# Nanobody design against a bacterial CHAP domain-containing protein

Target, a bacterial CHAP domain-containing protein: MPYLPQIMTPQKIVDTARKYLGQTEKNNNSGWIDPTFEAKMKAVGWSVGHSWCCYFTELVAVESFAEDADKLQAFKHLFQASCTATYANFSGSSKFKVGKVPKVGTLMVWRLGQGWKGHIGIVEEVGDGWIKTIEGNTNDQGGREGIEVARKRRRYAWTNGPGLNLVGFIYLV

Starting nanobody, numbered sequentially rather than by an antibody scheme: DVQLQESGGGLVQAGGSLRLSCAASGSILSFYVLGWWRQAPGKEREFVARILFRTEIALADSVKGRFTISIDSAENTLALQMNRLKPEDTAVYYCFAENYDSYWGQGTQVTVSS

Predicted starting complex, target first:
């Protein structure tokens, strides 16, 4: 007998992301081996040749909020293919909050160096000094650009170097 | 811009049936979320049923087994078949569609008398 569910949008977000673990590209940003996953990614706006970490996050959010039209509309209004622009939009909104504290079901946002590129992941678990995420356009080896939807163990640290630098967390609930 | 227009609402006695239809001015298959929400007097708008990615159906617990949602691609409409209606189903029913933008219909009144 399953427990009586709490109204936990954070857990729904995590469970939705987990469904896609292992989804794998055919080639660099050219589509996925699973045509059903590819169709969903195209439906949320991805097209051939584009990086897809933000689009994967958008897919997860669309599915998670598909029964909450008001949150879905608010999310879609603020979310962009650019991870850093997305963080900026959410930080200016009254509908959602951003912050520096990791929480399960939130979006962890990075900026690459001091440029315009970024990365994003869904927080699955928070530990002592580390955060486990589910990310698109990544791999098990670490790094920004990879071929699959995969779990990562990320340092919870604030840096300003040439790699991925933590920008913050977007709270969806 | 896409316009959504509901039809099929009305007055029905408890236990009866109604079929709502939502016509779209653009292709209904262009949306990855299609659904129905309802709002009773003095209450917040609540989820009734949706189709995600044209195939994945979910219904609110309060309507499972009584309501059926479907797409008629030939008529370019979204439908909600409502059976075994109860007074608590009384509400304005809104059609919702999402792709890159969100669209709501104007609503259609459903009134279920005891």
């Amino acid at each position: 007998m399953p427990y009586l569910p709490q109204i936990m949008t954070p857990q729904k977000i995590v469970d939705t992301a987990r469904k896609y673990l292992g989804q794998t590209e055919k080639n660099n940003n050219s589509g996925w081996i699973d045509p059903t996953f590819e169709a969903k990614m195209k439906a949320v706006g991805w097209s051939v040749g584009h990086s897809w970490c933000c689009y994967f996050t958008e897919l997860v959010a669309v599915e998670s909020f598909a029964e909450d039209a008001d949150k879905l509309q608010a999310f879609k209004h603020l979310f962009q293919a650019s991870c850093t622009a997305t963080y900026a939009n959410f930080s200016g909104s009254s509908k959602f909050k951003v912050g520096k504290v990791p929480k399960v079901g939130t979006l962890m946002v990075w900026r690459l160096g001091q440029g315009w590129k970024g990365h994003i992941g869904i927080v699955e678990e928070v530990g002592d000094g580390w955060i486990k995420t589910i990310e698109g356009n990544t791999n098990d080896q670490g790094g920004r650009e990879g071929i699959e939807v995969a779990r990562k163990r990320r340092r919870y640290a604030w840096t300003n170097g040439p790699g991925l630098n933590l920008v913050g967390f977007i709270y969806l609930v | 811009d896409v316009q959504l227009q509901e039809s099929g609402g009305g007055l029905v006695q408890a236990g009866g049936s109604l079929r709502l239809s939502c016509a779209a001015s653009g292709s209904i298959l262009s949306f990855y979320v299609l659904g129905w929400w309802r709002q009773a007097p003095g209450k917040e708008r609540e989820f009734v049923a949706r189709i995600l990615f044209r195939t994945e159906i979910a219904l609110a617990d309060s309507v499972k087994g009584r309501f059926t949602i479907s797409i008629d691609s030939a008529e370019n409409t979204l439908a909600l078949q409502m059976n075994r209606l109860k007074p608590e189903d009384t509400a304005v029913y809104y059609c919702f569609a999402e792709n890159y933008d969100s669209y709501w219909g104007q609503g259609t009144q459903v009134t279920v008398s005891s």

All structures and outcomes described here were predicted by computation, and none was checked by experiment.

## Binder loops facing target residues 63 to 73

The first design, p.Val33Phe in CDR1, scored far below the starting nanobody. Binder Val33 had rested against target Leu72, and with phenylalanine no reliable binding arrangement emerged. The aromatic ring was probably too large for the site. The starting sequence remained the incumbent, the best design so far and the basis for the next mutation.

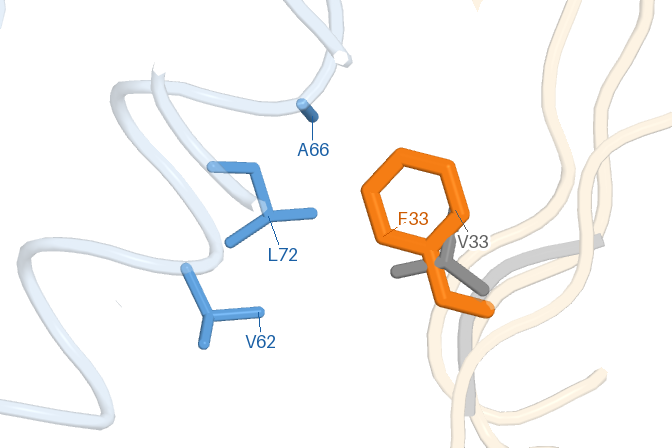
The p.Val33Phe site, with the old side chain in gray, the new one in orange, and target Val62, Ala66 and Leu72 in blue. Dashes in these pictures mark polar contacts in a single prediction; the text follows the consensus of the predictions, so the two can differ.

In CDR2, p.Ala58Tyr was expected to hurt badly. Binder Ala58 had only grazed target Glu67, and the mutant could not be placed with confidence. A lightly engaged residue does not necessarily have room around it for a large ring.

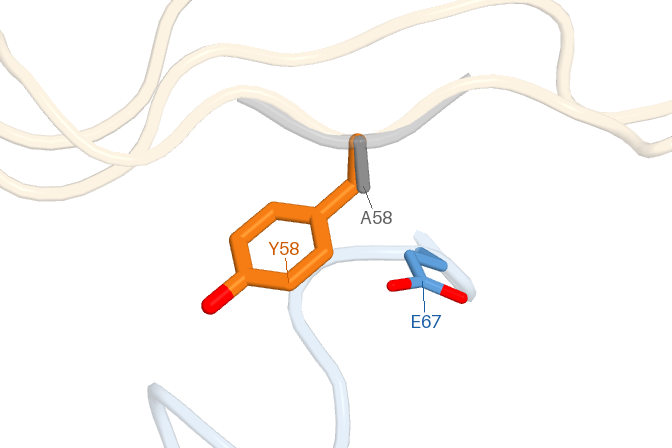
The p.Ala58Tyr variant laid onto the incumbent's pose, beside target Glu67.

Also in CDR2, p.Leu52Phe gave a much poorer predicted binder. Leucine had lain against target Glu63 and Ala66, whereas the mutant had no dependable pose. Both side chains are hydrophobic, so size or shape was the likelier problem.

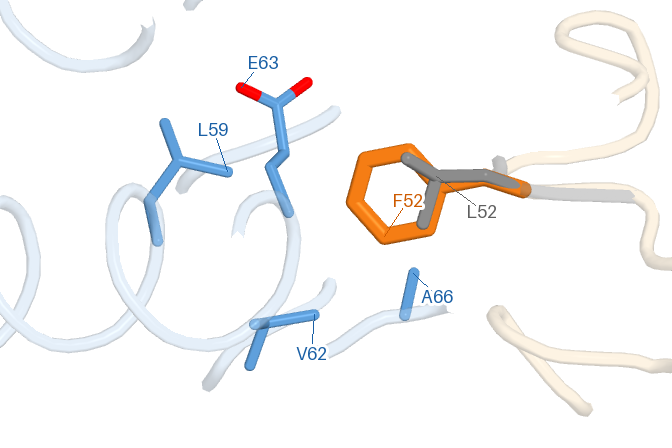
The p.Leu52Phe variant overlaid on the incumbent's pose, with target Leu59, Val62, Glu63 and Ala66.

With p.Ser102Thr in CDR3, the modelled interface deteriorated sharply. Serine had sat against target Gln73, and adding a methyl group left the nanobody's placement uncertain. Branching close to the backbone may have been hard to accommodate, although the contacts did not explain so large an effect.

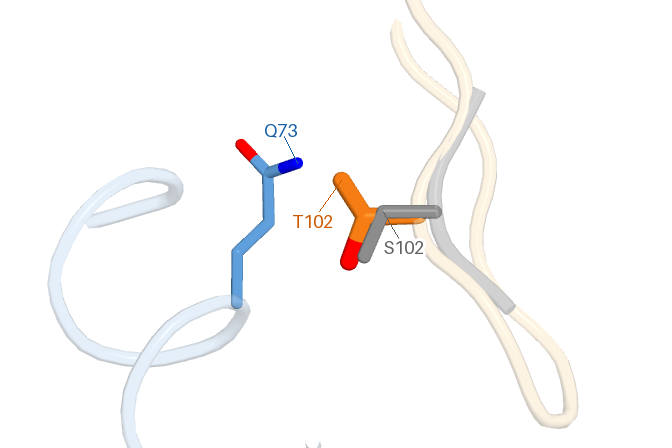
The p.Ser102Thr variant superimposed on the incumbent's pose, near target Gln73.

## CDR3 and CDR1 near target Lys76 and Ala66

The CDR3 mutation p.Tyr100Asn was predicted to stabilize the complex. Tyrosine had merely brushed target Lys42, Ala43 and Lys76, while asparagine formed a hydrogen bond to that Lys76. A compact amide, whose oxygen can accept a hydrogen bond from lysine, apparently served better than a loosely engaged ring. This design became the incumbent.

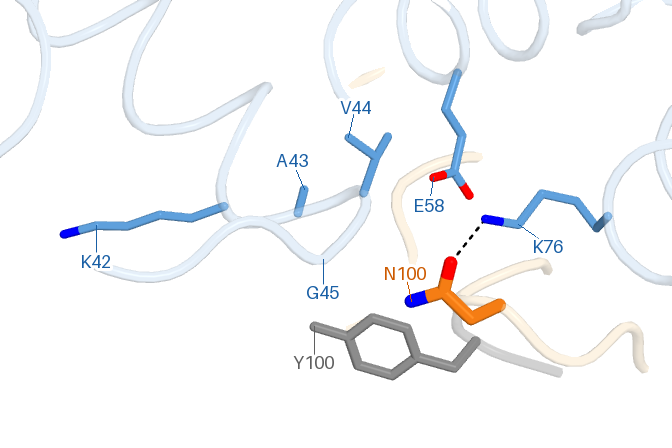
The p.Tyr100Asn site among target residues including Lys42, Ala43 and Lys76.

In CDR1, p.Val33Leu scored above the incumbent and was carried forward alongside Asn100. In this background, valine had made only glancing contact with target Ala66 and Leu72. Leucine settled against Ala66, although binder Tyr32 lost its hydrogen bond to target Lys76. Taken with the phenylalanine result, this suggested room for a longer aliphatic chain but not for a rigid ring.

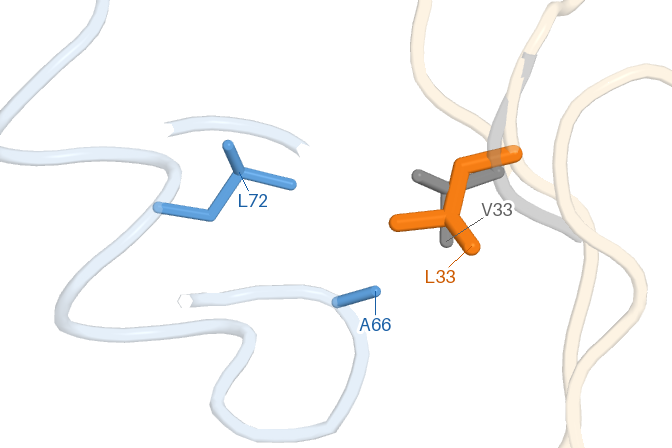
The p.Val33Leu site with target Ala66 and Leu72.

## The surfaces around target Glu63 and Gln73

The CDR2 mutation p.Phe53Gly was predicted to destabilize the complex greatly. The ring had covered target Lys40, Ala43, Leu59 and Glu63, and glycine kept no lasting contact. The nanobody shifted, bringing its Tyr32 against target Lys40 and Leu59 and into a hydrogen bond with target Glu63. Binder Arg50 stopped packing against target Glu67, while binder Glu56 lost its salt bridge to target Lys40 and moved away from the like-charged target Glu63. The ring therefore seemed to be an anchor that the new contacts could not replace.

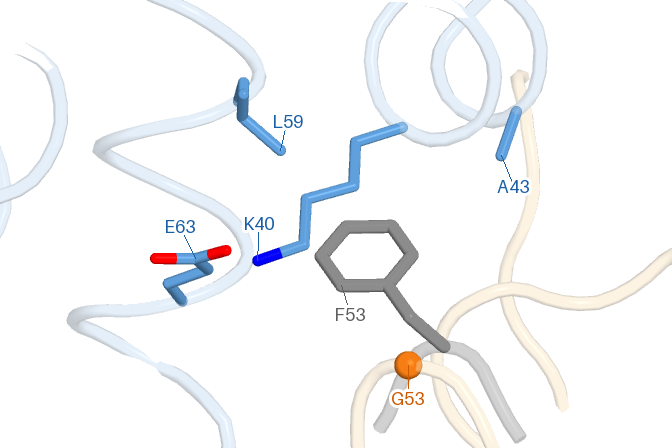
The p.Phe53Gly site with target Lys40, Ala43, Leu59 and Glu63.

At the neighboring position, p.Leu52Asp scored far below the incumbent. Leucine's contacts with target Glu63 and Ala66 gave way to an unresolved pose. Aspartate offered less nonpolar surface and may have been repelled by target Glu63. Since phenylalanine had also fared poorly, the site appeared to need both leucine's shape and its hydrophobicity.

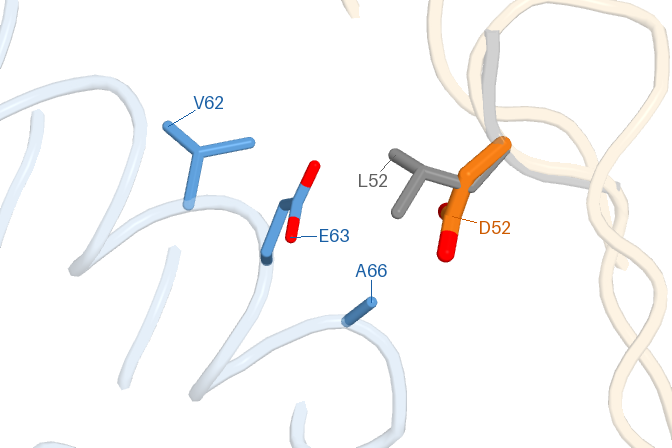
The p.Leu52Asp variant laid onto the incumbent's pose, with target Val62, Glu63 and Ala66.

In CDR3, p.Ser102Gly scored about level with the incumbent and was not kept. Serine's packing against target Gln73 was replaced by a backbone hydrogen bond to the same residue, and binder Phe96 lost contact with target Leu72. A side chain seemed dispensable here.

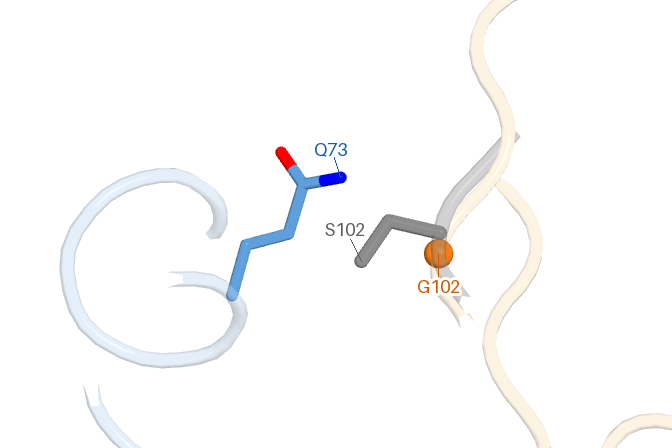
The p.Ser102Gly site beside target Gln73.

## Polar contacts with target Glu67, Gln73 and Lys40

The modelled interface deteriorated severely with p.Arg50Thr in CDR2. Arginine had lain along target Ala66 and Glu67 and formed a salt bridge with the latter. Threonine, short and neutral, presumably could fill neither role, and no convincing pose was found.

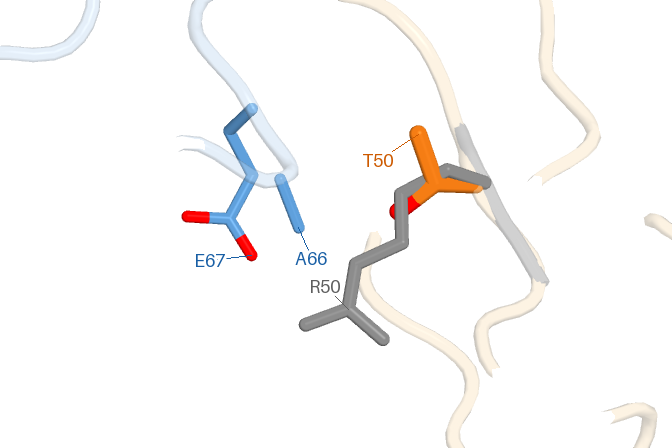
The p.Arg50Thr variant overlaid on the incumbent's pose, with target Ala66 and Glu67.

Another mutation there, p.Arg50Leu, produced a far poorer predicted binder. Its placement was also unreliable. Leucine could offer nonpolar surface but no charge to pair with target Glu67, so both replacements pointed to a need for arginine's positive charge, its reach, or both.

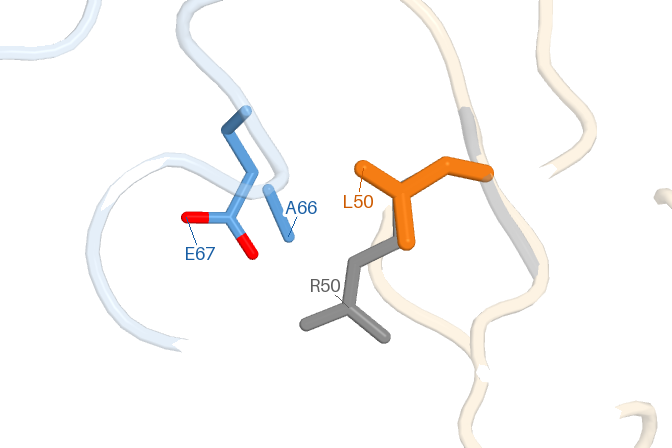
The p.Arg50Leu variant set onto the incumbent's pose, with target Ala66 and Glu67.

Back in CDR3, p.Ser102Lys was expected to hurt greatly. Lysine still touched target Gln73, but the nanobody moved and its Phe96 came away from target Leu72. That contact had also disappeared with glycine at no evident cost, so its loss was an unlikely explanation alone. A size limit at binder position 102 better fitted the results for glycine, threonine and lysine together.

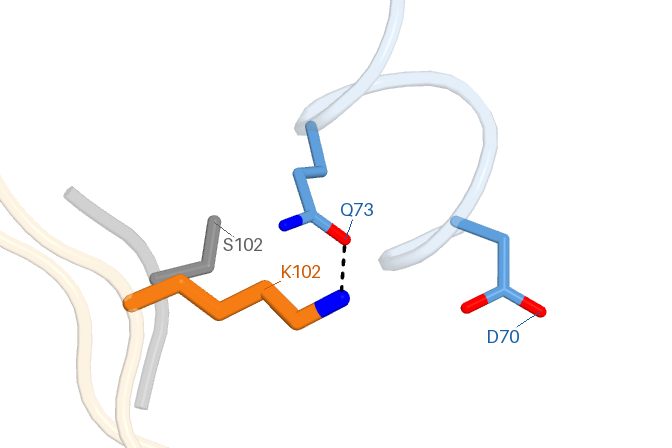
The p.Ser102Lys site with target Asp70 and Gln73.

The design carrying p.Glu56Tyr in CDR2 scored far below the incumbent. Glutamate had formed a salt bridge with target Lys40 while lying close to the negative charge of target Glu63. Tyrosine removed the charge behind both interactions, and the pose became uncertain. The attraction may have outweighed the repulsion, or the ring may not have fitted.

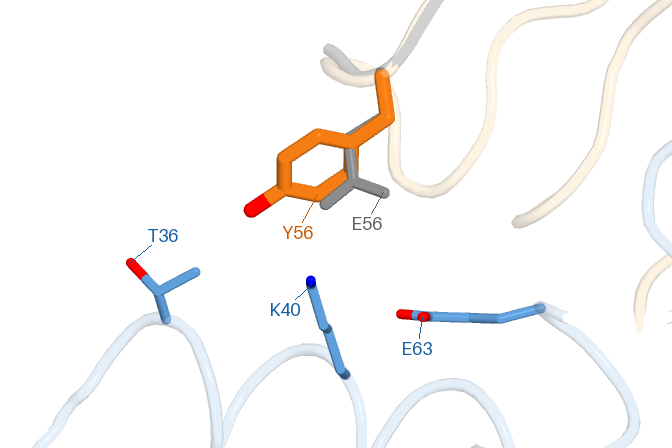
The p.Glu56Tyr variant superimposed on the incumbent's pose, with target Thr36, Lys40 and Glu63.

## The target helix around Leu72 and the target's amino terminus

In CDR3, p.Phe96Tyr left predicted binding essentially unchanged and was not adopted. Phenylalanine had contacted target Ala69, Leu72 and Gln73, of which tyrosine retained only Ala69. An aromatic ring against that alanine may have been sufficient.

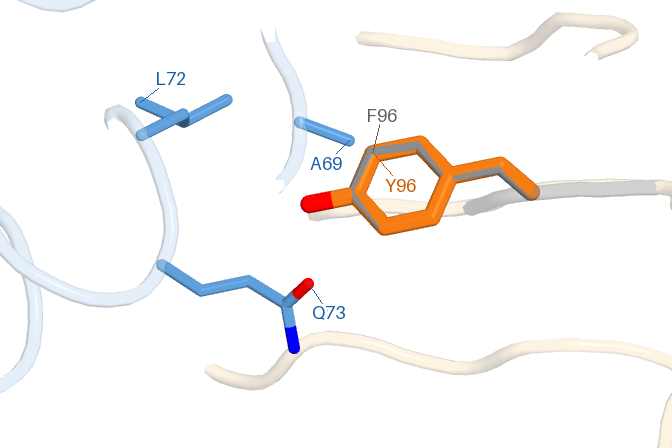
The p.Phe96Tyr site with target Ala69, Leu72 and Gln73.

With p.Glu98Val, also in CDR3, the modelled interface improved, and the design became the incumbent. Glutamate had leaned on target Leu72, whereas valine packed against target Lys76. That lysine also regained its hydrogen bond with binder Tyr32 and gained one with the backbone of binder Asn99. Binder Ser102 exchanged packing for a hydrogen bond with target Gln73, and binder Phe96 lost contact with target Leu72. Removing a charge from beside a hydrophobic residue plausibly let the loop settle differently, so the benefit may have come partly through its neighbors.

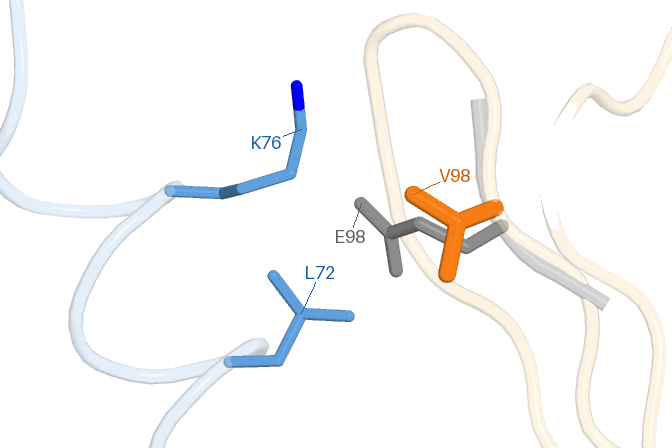
The p.Glu98Val site with target Leu72 and Lys76.

In the binder's CDR2, p.Leu59Met scored about the same as the incumbent and was not retained. Leucine and methionine each only skimmed target Gln6, as might be expected at the edge of an interface. Binder Ala58 gained packing against target Glu67 without a clear benefit.

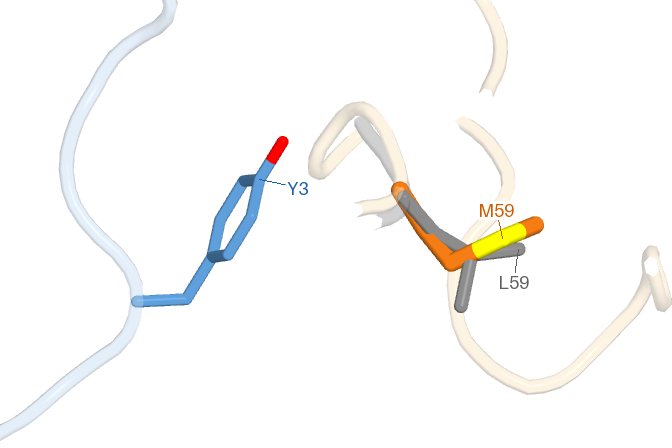
The binder's p.Leu59Met site with target Tyr3.

## The interface as a whole

The best design combined p.Val33Leu, p.Glu98Val and p.Tyr100Asn. It was a far better predicted binder than the starting nanobody, and its interface was modelled with confidence.

Final sequence: DVQLQESGGGLVQAGGSLRLSCAASGSILSFYLLGWWRQAPGKEREFVARILFRTEIALADSVKGRFTISIDSAENTLALQMNRLKPEDTAVYYCFAVNNDSYWGQGTQVTVSS

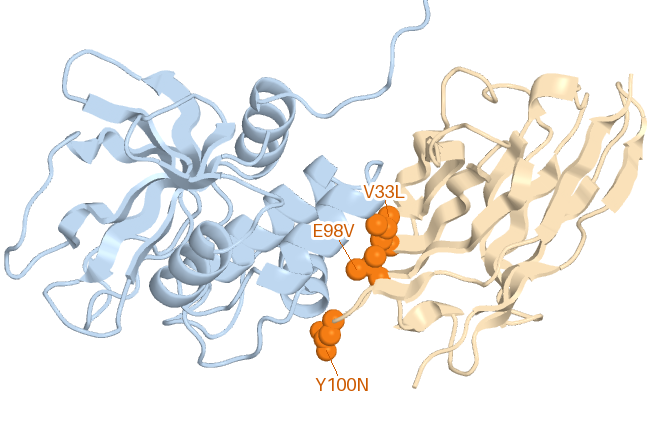
The final complex, with the target in pale blue, the binder in pale orange, and side chains that differ from the start as orange spheres.

In CDR2, the predictions favored keeping the original chemistry: a long, positive Arg50 for target Glu67, an aliphatic Leu52 against target Glu63, an aromatic Phe53 over target Lys40, Ala43, Leu59 and Glu63, and a negative Glu56 for target Lys40. The binder's framework aromatics Trp37, Phe47 and Trp104 supplied further packing around target Glu67 and Ala69, though they were never varied.

In CDR1 and CDR3, the predictions favored leucine at position 33 against target Ala66, a small nonpolar valine at 98, and a compact polar asparagine at 100. Target Lys76 was a focus of the final model, engaging binder Tyr32, Val98 and the Asn99 backbone, although the earlier Asn100 hydrogen bond was no longer among the main contacts. Either phenylalanine or tyrosine served at binder position 96.

The predictions argued against placing bulky rings at binder positions 33, 52, 56 and 58, putting an acid at 52, stripping the ring from 53, giving up either salt bridge, or enlarging position 102 beyond serine.